# Designing a Minibinder for an ArpU Family Transcriptional Regulator

The target is an ArpU family transcriptional regulator from Listeriaceae, possibly a single domain of it.

Target sequence: MNKCKEAERLLFKYNTLLLSLPKRSMPRRTEDNQLKLTKRIAESTMYTEIRQITDAINKLNGDQREVLLAKYVSQKKRTNIEVYMSIGWSESHYYRLKKAALEGFLTAYYAEQTQAKPVMTH

Starting binder sequence: NMSEKEIEIIEKIEDLKESIENIKSFLKELEKSDDDDDDDDDKEEKKILLKYLKKYLTSKLKELIKMLQ

Backbone model:
């Protein structure tokens, strides 16, 4: 499985998990599109996957975060064309940035897993 | 008088109940949706994930309720 496809599956899972959350638990977006988790999510072992994916998204630069949130983290599915038209980017810039963002996200995600993984498996 | 721990458990129970209801609502919408979604695989994958999550959260809900008894 290539890195971009694996990253997309994780972001799809993330969006689905967020949609299941109570309204009061929904992460908030800052001006630079960082995601701030509520205390209930941050402190609960039940939401570990949400925390791990959130942390990986937050490690990206602002443009990378913006493109992934616009494409993958929304209530309504958007086509690539809809996203780059709404942001105002050229098609080639959008696809180049999206690829870098997906790869950077996956790298950050697995880096976190290496640091935290041994406590969770048993 | 309830302890702080009992209050925390009750709050978690309320959160899980709301999450389970949200999942039920989304599953109903997905099953009613005959709209021309371009990604039928995406829709089916979402159903599978939501059903798994519902089962997992229901199990956790039962555990928390038992802790109050």
């Amino acid at each position: 499985m290539n890195k971009c496809k694996e990253a997309e599956r994780l972001l799809f899972k993330y969006n689905t998990l967020l949609l299941s959350l109570p309204k009061r638990s929904m992460p908030r977006r800052t001006e630079d599109n960082q995601l701030k988790l509520t205390k209930r999510i941050a402190e609960s072992t039940m939401y570990t996957e949400i925390r791990q994916i959130t942390d990986a998204i937050n490690k990206l630069n602002g443009d990378q975060r913006e493109v992934l949130l616009a494409k993958y983290v929304s209530q309504k599915k958007r086509t690539n064309i809809e996203v780059y038209m709404s942001i105002g980017w050229s098609e080639s810039h959008y696809y180049r940035l999206k690829k870098a963002a997906l790869e950077g996200f996956l790298t950050a995600y697995y880096a976190e897993q290496t640091q935290a993984k041994p406590v969770m498996t048993h | 008088n309830m302890s702080e721990k009992e209050i925390e458990i009750i709050e978690k129970i309320e959160d899980l109940k709301e999450s389970i209801e949200n999942i039920k609502s989304f599953l109903k919408e997905l099953e009613k949706s005959d709209d021309d979604d371009d990604d039928d695989d995406d829709k089916e994958e979402k159903k599978i994930l939501l059903k798994y999550l519902k089962k997992y959260l229901t199990s956790k809900l039962k555990e928390l309720i038992k802790m109050l008894q």

Every structure and every binding outcome described here is a computed prediction from modelled complexes of target and binder, not a measurement.

## The middle of helix 2

Round 1 tests p.Lys46Phe/p.Leu49Gly on the starting design. Predicted affinity is essentially unchanged, and the starting design remains the best design so far. Both binder residues sit in helix 2, the second of the binder's two helices. One mutation swaps a long, positively charged side chain for an aromatic ring; the other removes a greasy side chain altogether. Neither the old complex nor the new one is modelled with enough confidence to read contacts, so the structures can't say why nothing changes.

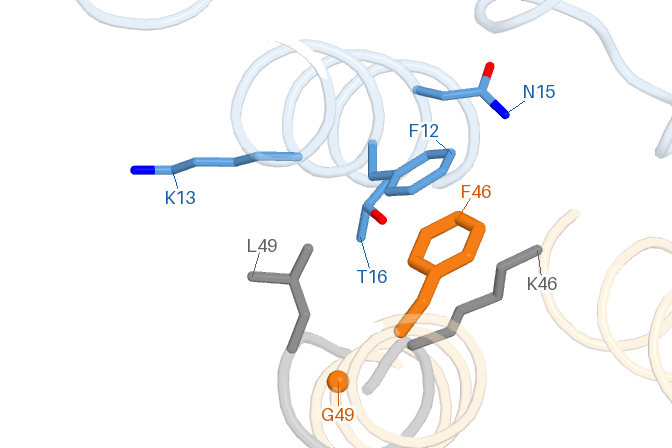
p.Lys46Phe/p.Leu49Gly in close-up, with the old side chains in gray, the new ones in orange and the target's Phe12, Lys13, Asn15 and Thr16 in blue. The close-ups each come from a single predicted structure, whose polar contacts are dashed; the text counts only contacts that most of the models share.

Round 2 returns to the starting design and tries p.Leu49Tyr. Predicted binding is much stronger, so Tyr49 is carried forward in the new best design so far. With leucine here, the binder has no reliable placement on the target. With tyrosine, the model places it, and Tyr49 lies against the target's Thr16. A likely reason is that the larger aromatic side chain offers more surface to the target than leucine does.

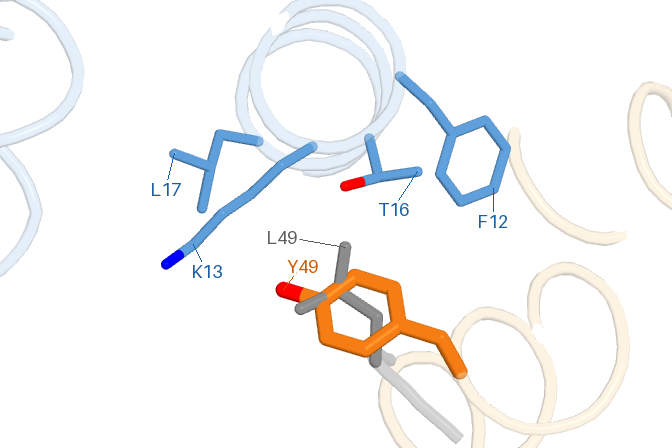
p.Leu49Tyr in close-up, with the target's Phe12, Lys13, Thr16 and Leu17.

## Helix 1, the acidic loop and the start of helix 2

Round 3 makes p.Phe26Arg/p.Leu57Ile. This is a much poorer predicted binder, and both mutations are dropped. Phe26, in helix 1, rests on the target's Leu19, Gln75, Lys76 and Lys77; Arg26 keeps only Leu19. Leu57, in helix 2, touches the target's Ser20, whereas Ile57 meets Met46 of the target instead. The whole binder also settles differently, and its Lys46 ends up near the target's Lys77, which has the same charge. One plausible factor is that a positive arginine is poorly suited to a patch containing two lysines, but the two mutations are not separated.

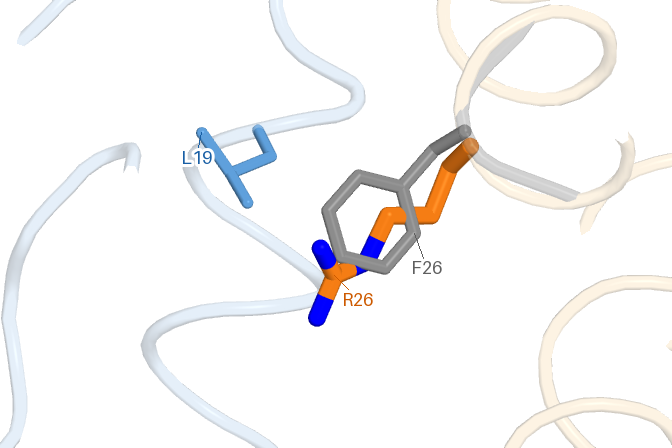
p.Phe26Arg in close-up, with the old binder laid onto the new pose and the target's Leu19 shown.

Round 4 makes p.Asp42Glu, near the start of helix 2. Predicted affinity increases, and Glu42 joins the best design so far. The mutation keeps the negative charge and lengthens the side chain. Before and after, residue 42 forms a salt bridge with the target's Lys5. Elsewhere, the binder's Glu11 loses its salt bridge with the target's Arg24. The modelled contacts therefore don't account for the gain; they show only that an acid continues to pair with Lys5.

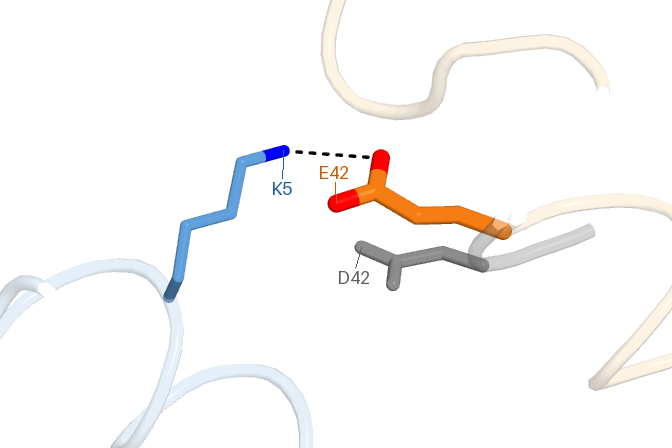
p.Asp42Glu in close-up, with the target's Lys5.

Round 5 combines p.Asp37Tyr/p.Glu42Arg. Predicted binding is much weaker, and the best design so far stands. Asp37 lies in the loop between the helices. It forms salt bridges with the target's Lys71 and Lys98, hydrogen-bonds to Asn80, and uses its backbone to hydrogen-bond to Lys5, despite having the target's like-charged Glu8 nearby. Tyr37 retains none of this and rests on Thr79. At position 42, the salt bridge with Lys5 disappears, and Arg42 sits against the target's Arg9. The binder's placement changes too. Replacing two acids in a lysine-rich area probably hurts, though the round can't say which loss matters more.

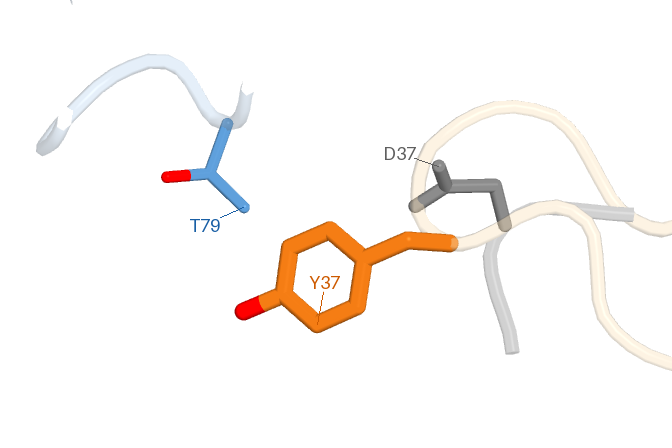
p.Asp37Tyr in close-up, with the old binder laid onto the new pose and the target's Thr79 shown.

Round 6 changes one residue, p.Leu50Glu, in the middle of helix 2. The result is a much poorer predicted binder, so Leu50 stays. Leucine rests against the target's Phe12, while Glu50 has no lasting contact with the target. The binder shifts, and its Asp37 loses the salt bridge with Lys98 and the backbone hydrogen bond to Lys5. New contacts appear, including a salt bridge between the binder's Asp41 and Lys5, but they come with no predicted benefit. The likely reason is simple: a charged side chain is a poor replacement for a greasy one beside an aromatic ring.

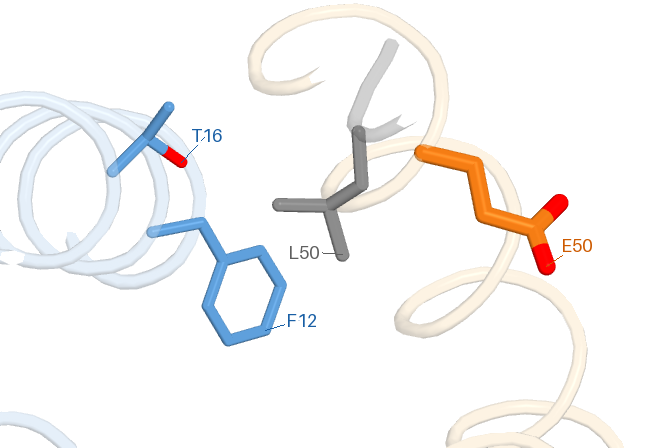
p.Leu50Glu in close-up, with the target's Phe12 and Thr16.

## Helix 1 and the Lys77 region

Round 7 pairs p.Glu18Asn/p.Glu29Asp, both in helix 1. Predicted affinity increases, and both mutations are carried forward. Glu18 hydrogen-bonds to the backbone of the target's Lys23 and lies against that residue; Asn18 makes only slight contact with it. Glu29 rests on the target's Lys77, and the shorter Asp29 does the same while adding a hydrogen bond to Lys77's backbone. That new bond may help offset what is lost at position 18, but with both changes made at once, neither can be given the credit.

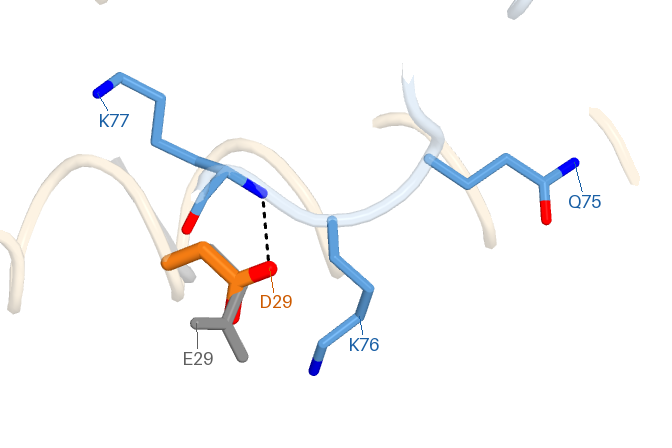
p.Glu29Asp in close-up, with the target's Gln75, Lys76 and Lys77.

Round 8 goes back to position 29 with p.Asp29Leu. Predicted binding is much weaker, and Asp29 is kept. Leu29 still touches the target, resting on both Lys76 and Lys77, but the hydrogen bond to Lys77's backbone is gone. Leucine's side chain has no polar group with which to make it, which is a reasonable explanation for the drop. The binder's Leu53 also gains contact with Thr16, without rescuing the prediction.

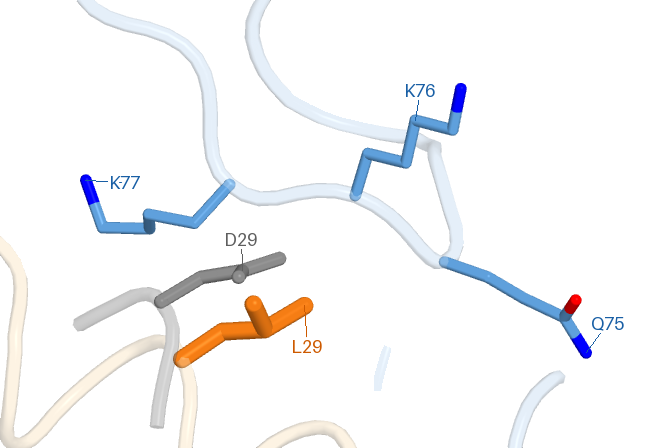
p.Asp29Leu in close-up, with the target's Gln75, Lys76 and Lys77.

Round 9 tests p.Glu11Gln/p.Glu42Tyr, one mutation in each helix. This is a poorer predicted binder, and the best design so far is unchanged. Glu11 only grazes the target's Arg24, and Gln11 rests on it more fully. At position 42, the salt bridge between Glu42 and the target's Lys5 is lost, and Tyr42 lies against Arg9 instead. Both mutations remove a negative charge close to positive target residues, which may explain the decline, but their effects can't be separated.

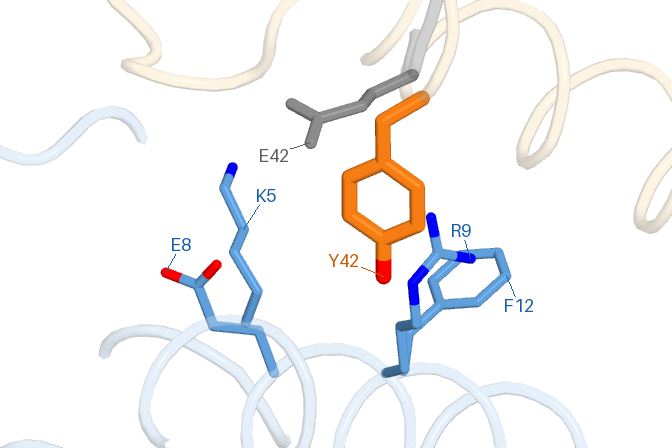
p.Glu42Tyr in close-up, with the target's Lys5, Glu8, Arg9 and Phe12.

Round 10 makes p.Asp29Ser/p.Asp38Glu. Predicted binding is stronger, and this pair enters the best design so far. In helix 1, Ser29 keeps the hydrogen bond to the backbone of Lys77 and touches both Lys76 and Lys77. In the loop, Asp38 sits near the target's Glu8, a residue of the same charge, while the longer Glu38 forms a salt bridge with Lys77. The neighbouring Asp36 of the binder gains a hydrogen bond to the target's Tyr95, though Asp37 loses its salt bridge with Lys71. The new charge pairing at position 38 is a likely contributor, but this round alone can't separate it from the serine.

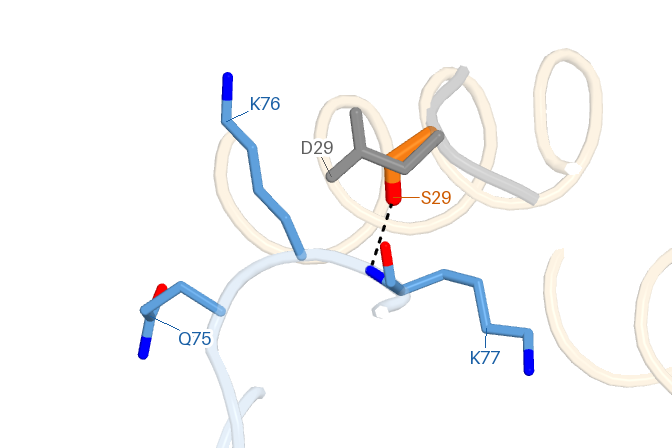
p.Asp29Ser in close-up, with the target's Gln75, Lys76 and Lys77.

Round 11 reverses a charge in the loop with p.Asp34Lys. Predicted affinity stays about the same, and Asp34 is retained. Both the aspartate and the lysine only skim the target's Thr79. With so little contact at this position, it is unsurprising that even a change from negative to positive has no clear effect.

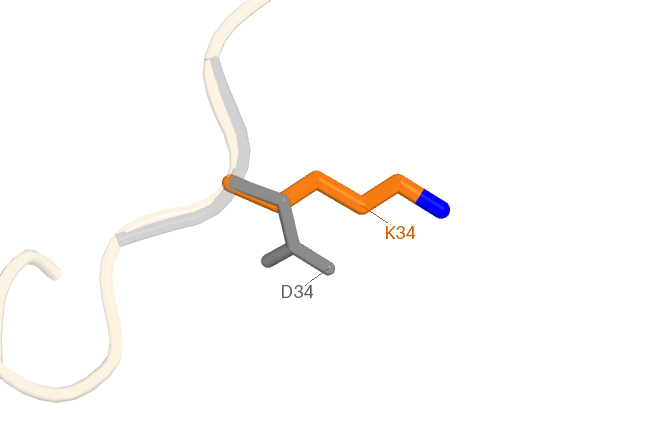
p.Asp34Lys in close-up, where no target residue is near enough to be drawn.

## Greasy contacts and helix shape

Round 12 combines p.Phe26Leu/p.Leu50Tyr, one mutation in each helix. Predicted binding is much weaker, and both residues revert. Phe26 rests on the target's Leu19, Lys76 and Lys77, and Leu50 on Phe12. After the change, the model no longer gives a trustworthy placement, so the new contacts can't be read. Leu26 is smaller than phenylalanine and may cover less of its patch, but the damage can't be divided between the two positions.

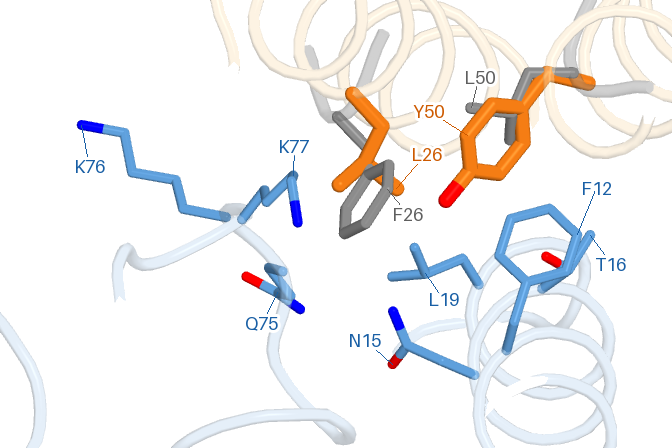
p.Phe26Leu/p.Leu50Tyr in close-up, with the target's Phe12, Asn15, Thr16, Leu19, Gln75, Lys76 and Lys77.

Round 13 tries p.Ser29Gln in helix 1. It is a poorer predicted binder, and Ser29 remains. Glutamine is also polar and uncharged, but longer. It reproduces serine's contacts, touching Lys76 and Lys77 and hydrogen-bonding to Lys77's backbone, and the binder's Phe26 even gains contact with the target's Gln75. Nothing in these contacts explains the decline.

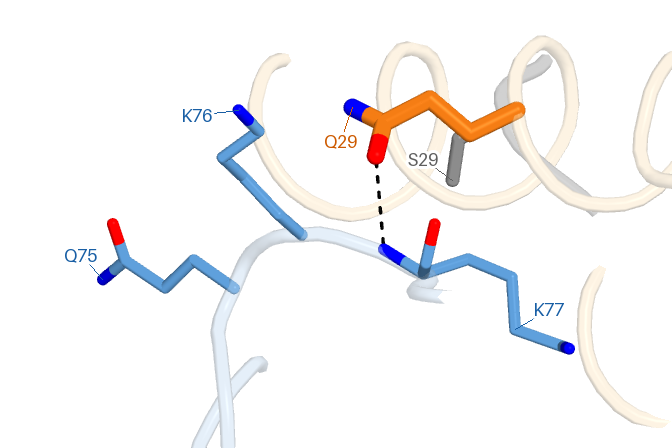
p.Ser29Gln in close-up, with the target's Gln75, Lys76 and Lys77.

Round 14 introduces p.Ser19Pro/p.Leu50His. Predicted affinity decreases sharply, and neither mutation is kept. Ser19, in helix 1, lies against the target's Ser20 and hydrogen-bonds to its backbone; Leu50 covers Phe12. The new complex has no dependable placement, so its contacts are unknown. Proline commonly disturbs a helix and lacks serine's hydroxyl group, which may contribute, but histidine changes position 50 at the same time.

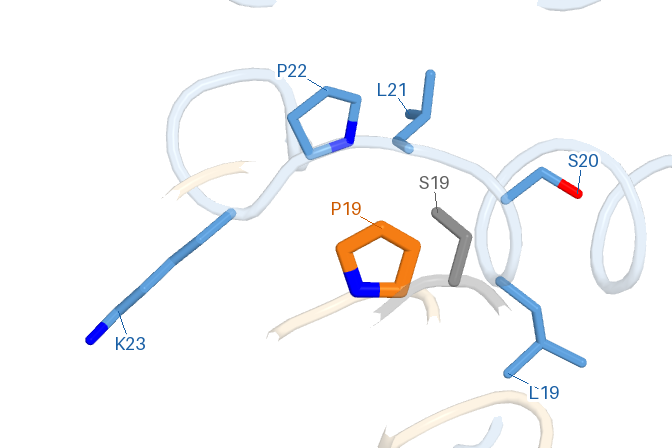
p.Ser19Pro in close-up, with the target's Leu19, Ser20, Leu21, Pro22 and Lys23.

## The loop and the residues around it

Round 15 makes p.Lys32Glu/p.Asp34Lys, reversing the charge at two nearby positions. Predicted binding is about the same, and the best design so far stays as it is. Residue 32, near the end of helix 1, has no lasting contact with the target as either lysine or glutamate. Residue 34 again only brushes Thr79. The most likely reading is that both side chains lie too far from the target for their charge to matter much.

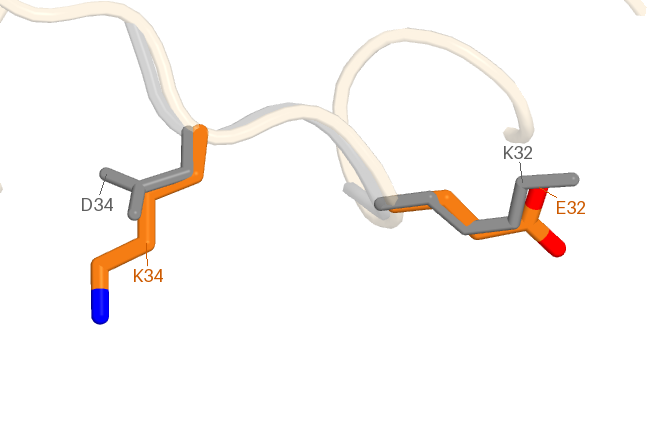
p.Asp34Lys/p.Lys32Glu in close-up, where no target residue is near enough to be drawn.

Round 16 pairs p.Asp34Lys/p.Lys55Arg. There is no clear change in predicted affinity, and neither mutation is carried forward. Lys55, in helix 2, makes no lasting contact with the target, and nor does Arg55, which keeps the positive charge. Lys34 touches Thr79 as lightly as Asp34 does. The lack of contact at both positions fits the flat result.

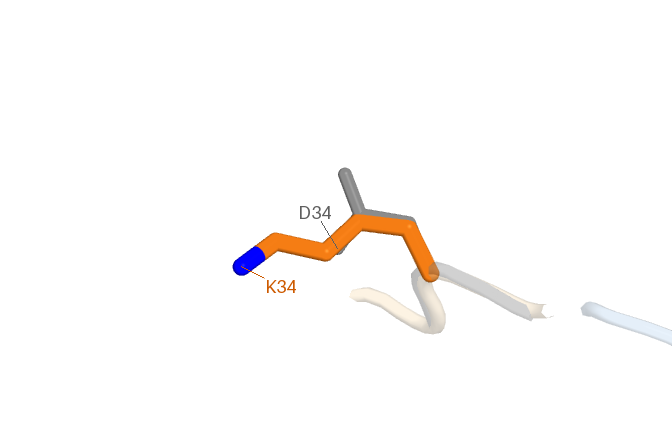
p.Asp34Lys in close-up, where no target residue is near enough to be drawn.

Round 17 makes p.Glu38Asn in the loop. Predicted binding is weaker, so Glu38 stays. Glu38 forms a salt bridge with the target's Lys77, while Asn38 has no lasting contact with the target. Asparagine is polar but uncharged, so it can't replace that salt bridge, and this is the probable reason for the loss.

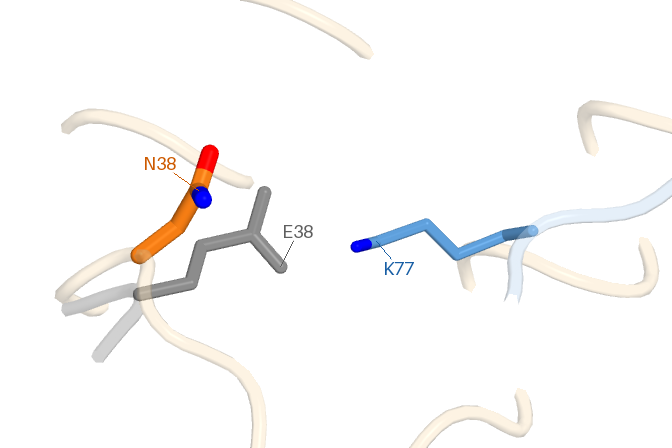
p.Glu38Asn in close-up, with the target's Lys77.

Round 18 combines p.Asp15Ser/p.Leu50Pro. This is a much poorer predicted binder, and the best design so far is retained. Asp15, in helix 1, rests on the target's Pro22 and forms a salt bridge with Arg24; Ser15 only skims Ser20. Leu50 touches Phe12, but Pro50 has no lasting contact. The binder shifts, and its Asp35 loses salt bridges with Lys71 and Lys77. Losing Asp15's charge and placing a proline within helix 2 could both do harm, and the round doesn't separate them.

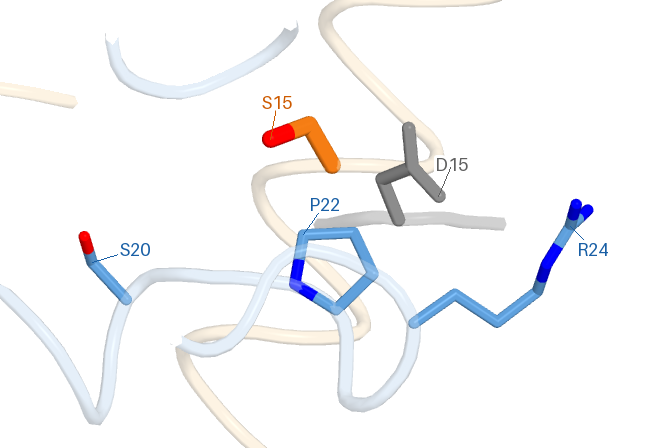
p.Asp15Ser in close-up, with the target's Ser20, Pro22 and Arg24.

The overall best is the design from round 10, a much better predicted binder than the starting design. It differs from the start by p.Glu18Asn/p.Glu29Ser/p.Asp38Glu/p.Asp42Glu/p.Leu49Tyr.

Final binder sequence: NMSEKEIEIIEKIEDLKNSIENIKSFLKSLEKSDDDDEDDDEKEEKKIYLKYLKKYLTSKLKELIKMLQ

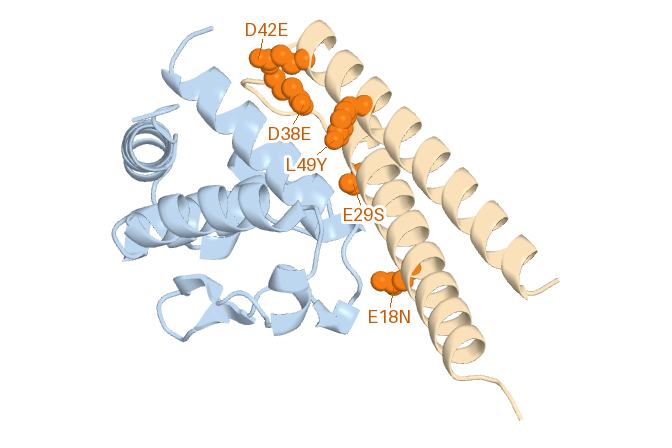
The whole final complex, with the target in pale blue, the binder in pale orange and the side chains that differ from the start as orange spheres.

## What this target wants from a binder

The predictions favor a greasy contact from helix 2 onto the target's Phe12 and Thr16. Tyr49 is strongly preferred to leucine. Next to it, Leu50 looks hard to replace: glutamate alone is much worse, and tyrosine, histidine and proline each appear in much weaker designs, though always alongside another mutation. On helix 1, Phe26 covers Leu19, Lys76 and Lys77. Arginine and leucine both accompany large losses there, again in company, so keeping the phenylalanine is the cautious choice.

Position 29 favors a small, polar side chain that can reach the backbone of Lys77. Aspartate is much better than leucine, and serine is better than glutamine. The hydrogen bond seems useful but not sufficient, since glutamine makes it too. Serine's advantage over aspartate is unproven, because it arrives together with Glu38.

Acids suit the target's many positive residues, provided they are well placed. Glu38 pairs with Lys77, and asparagine is worse there. Glu42 pairs with Lys5 and is preferred to aspartate; arginine and tyrosine appear only in weaker, combined changes. Asp37 pairs with Lys98, and Asp15 with Arg24. Replacing either accompanies a large loss, but other mutations share the blame. The same doubt applies to Ser19, which hydrogen-bonds to Ser20's backbone, and to Glu11, which pairs with Arg24.

Positions 32, 34 and 55 have little or no contact with the target and tolerate the changes tried, so they offer little leverage. The predictions advise against putting a charge at position 50, a purely greasy side chain at position 29 or an uncharged asparagine at position 38. They also give reason for caution with prolines inside the helices and with positive charge facing the target's lysines and arginines.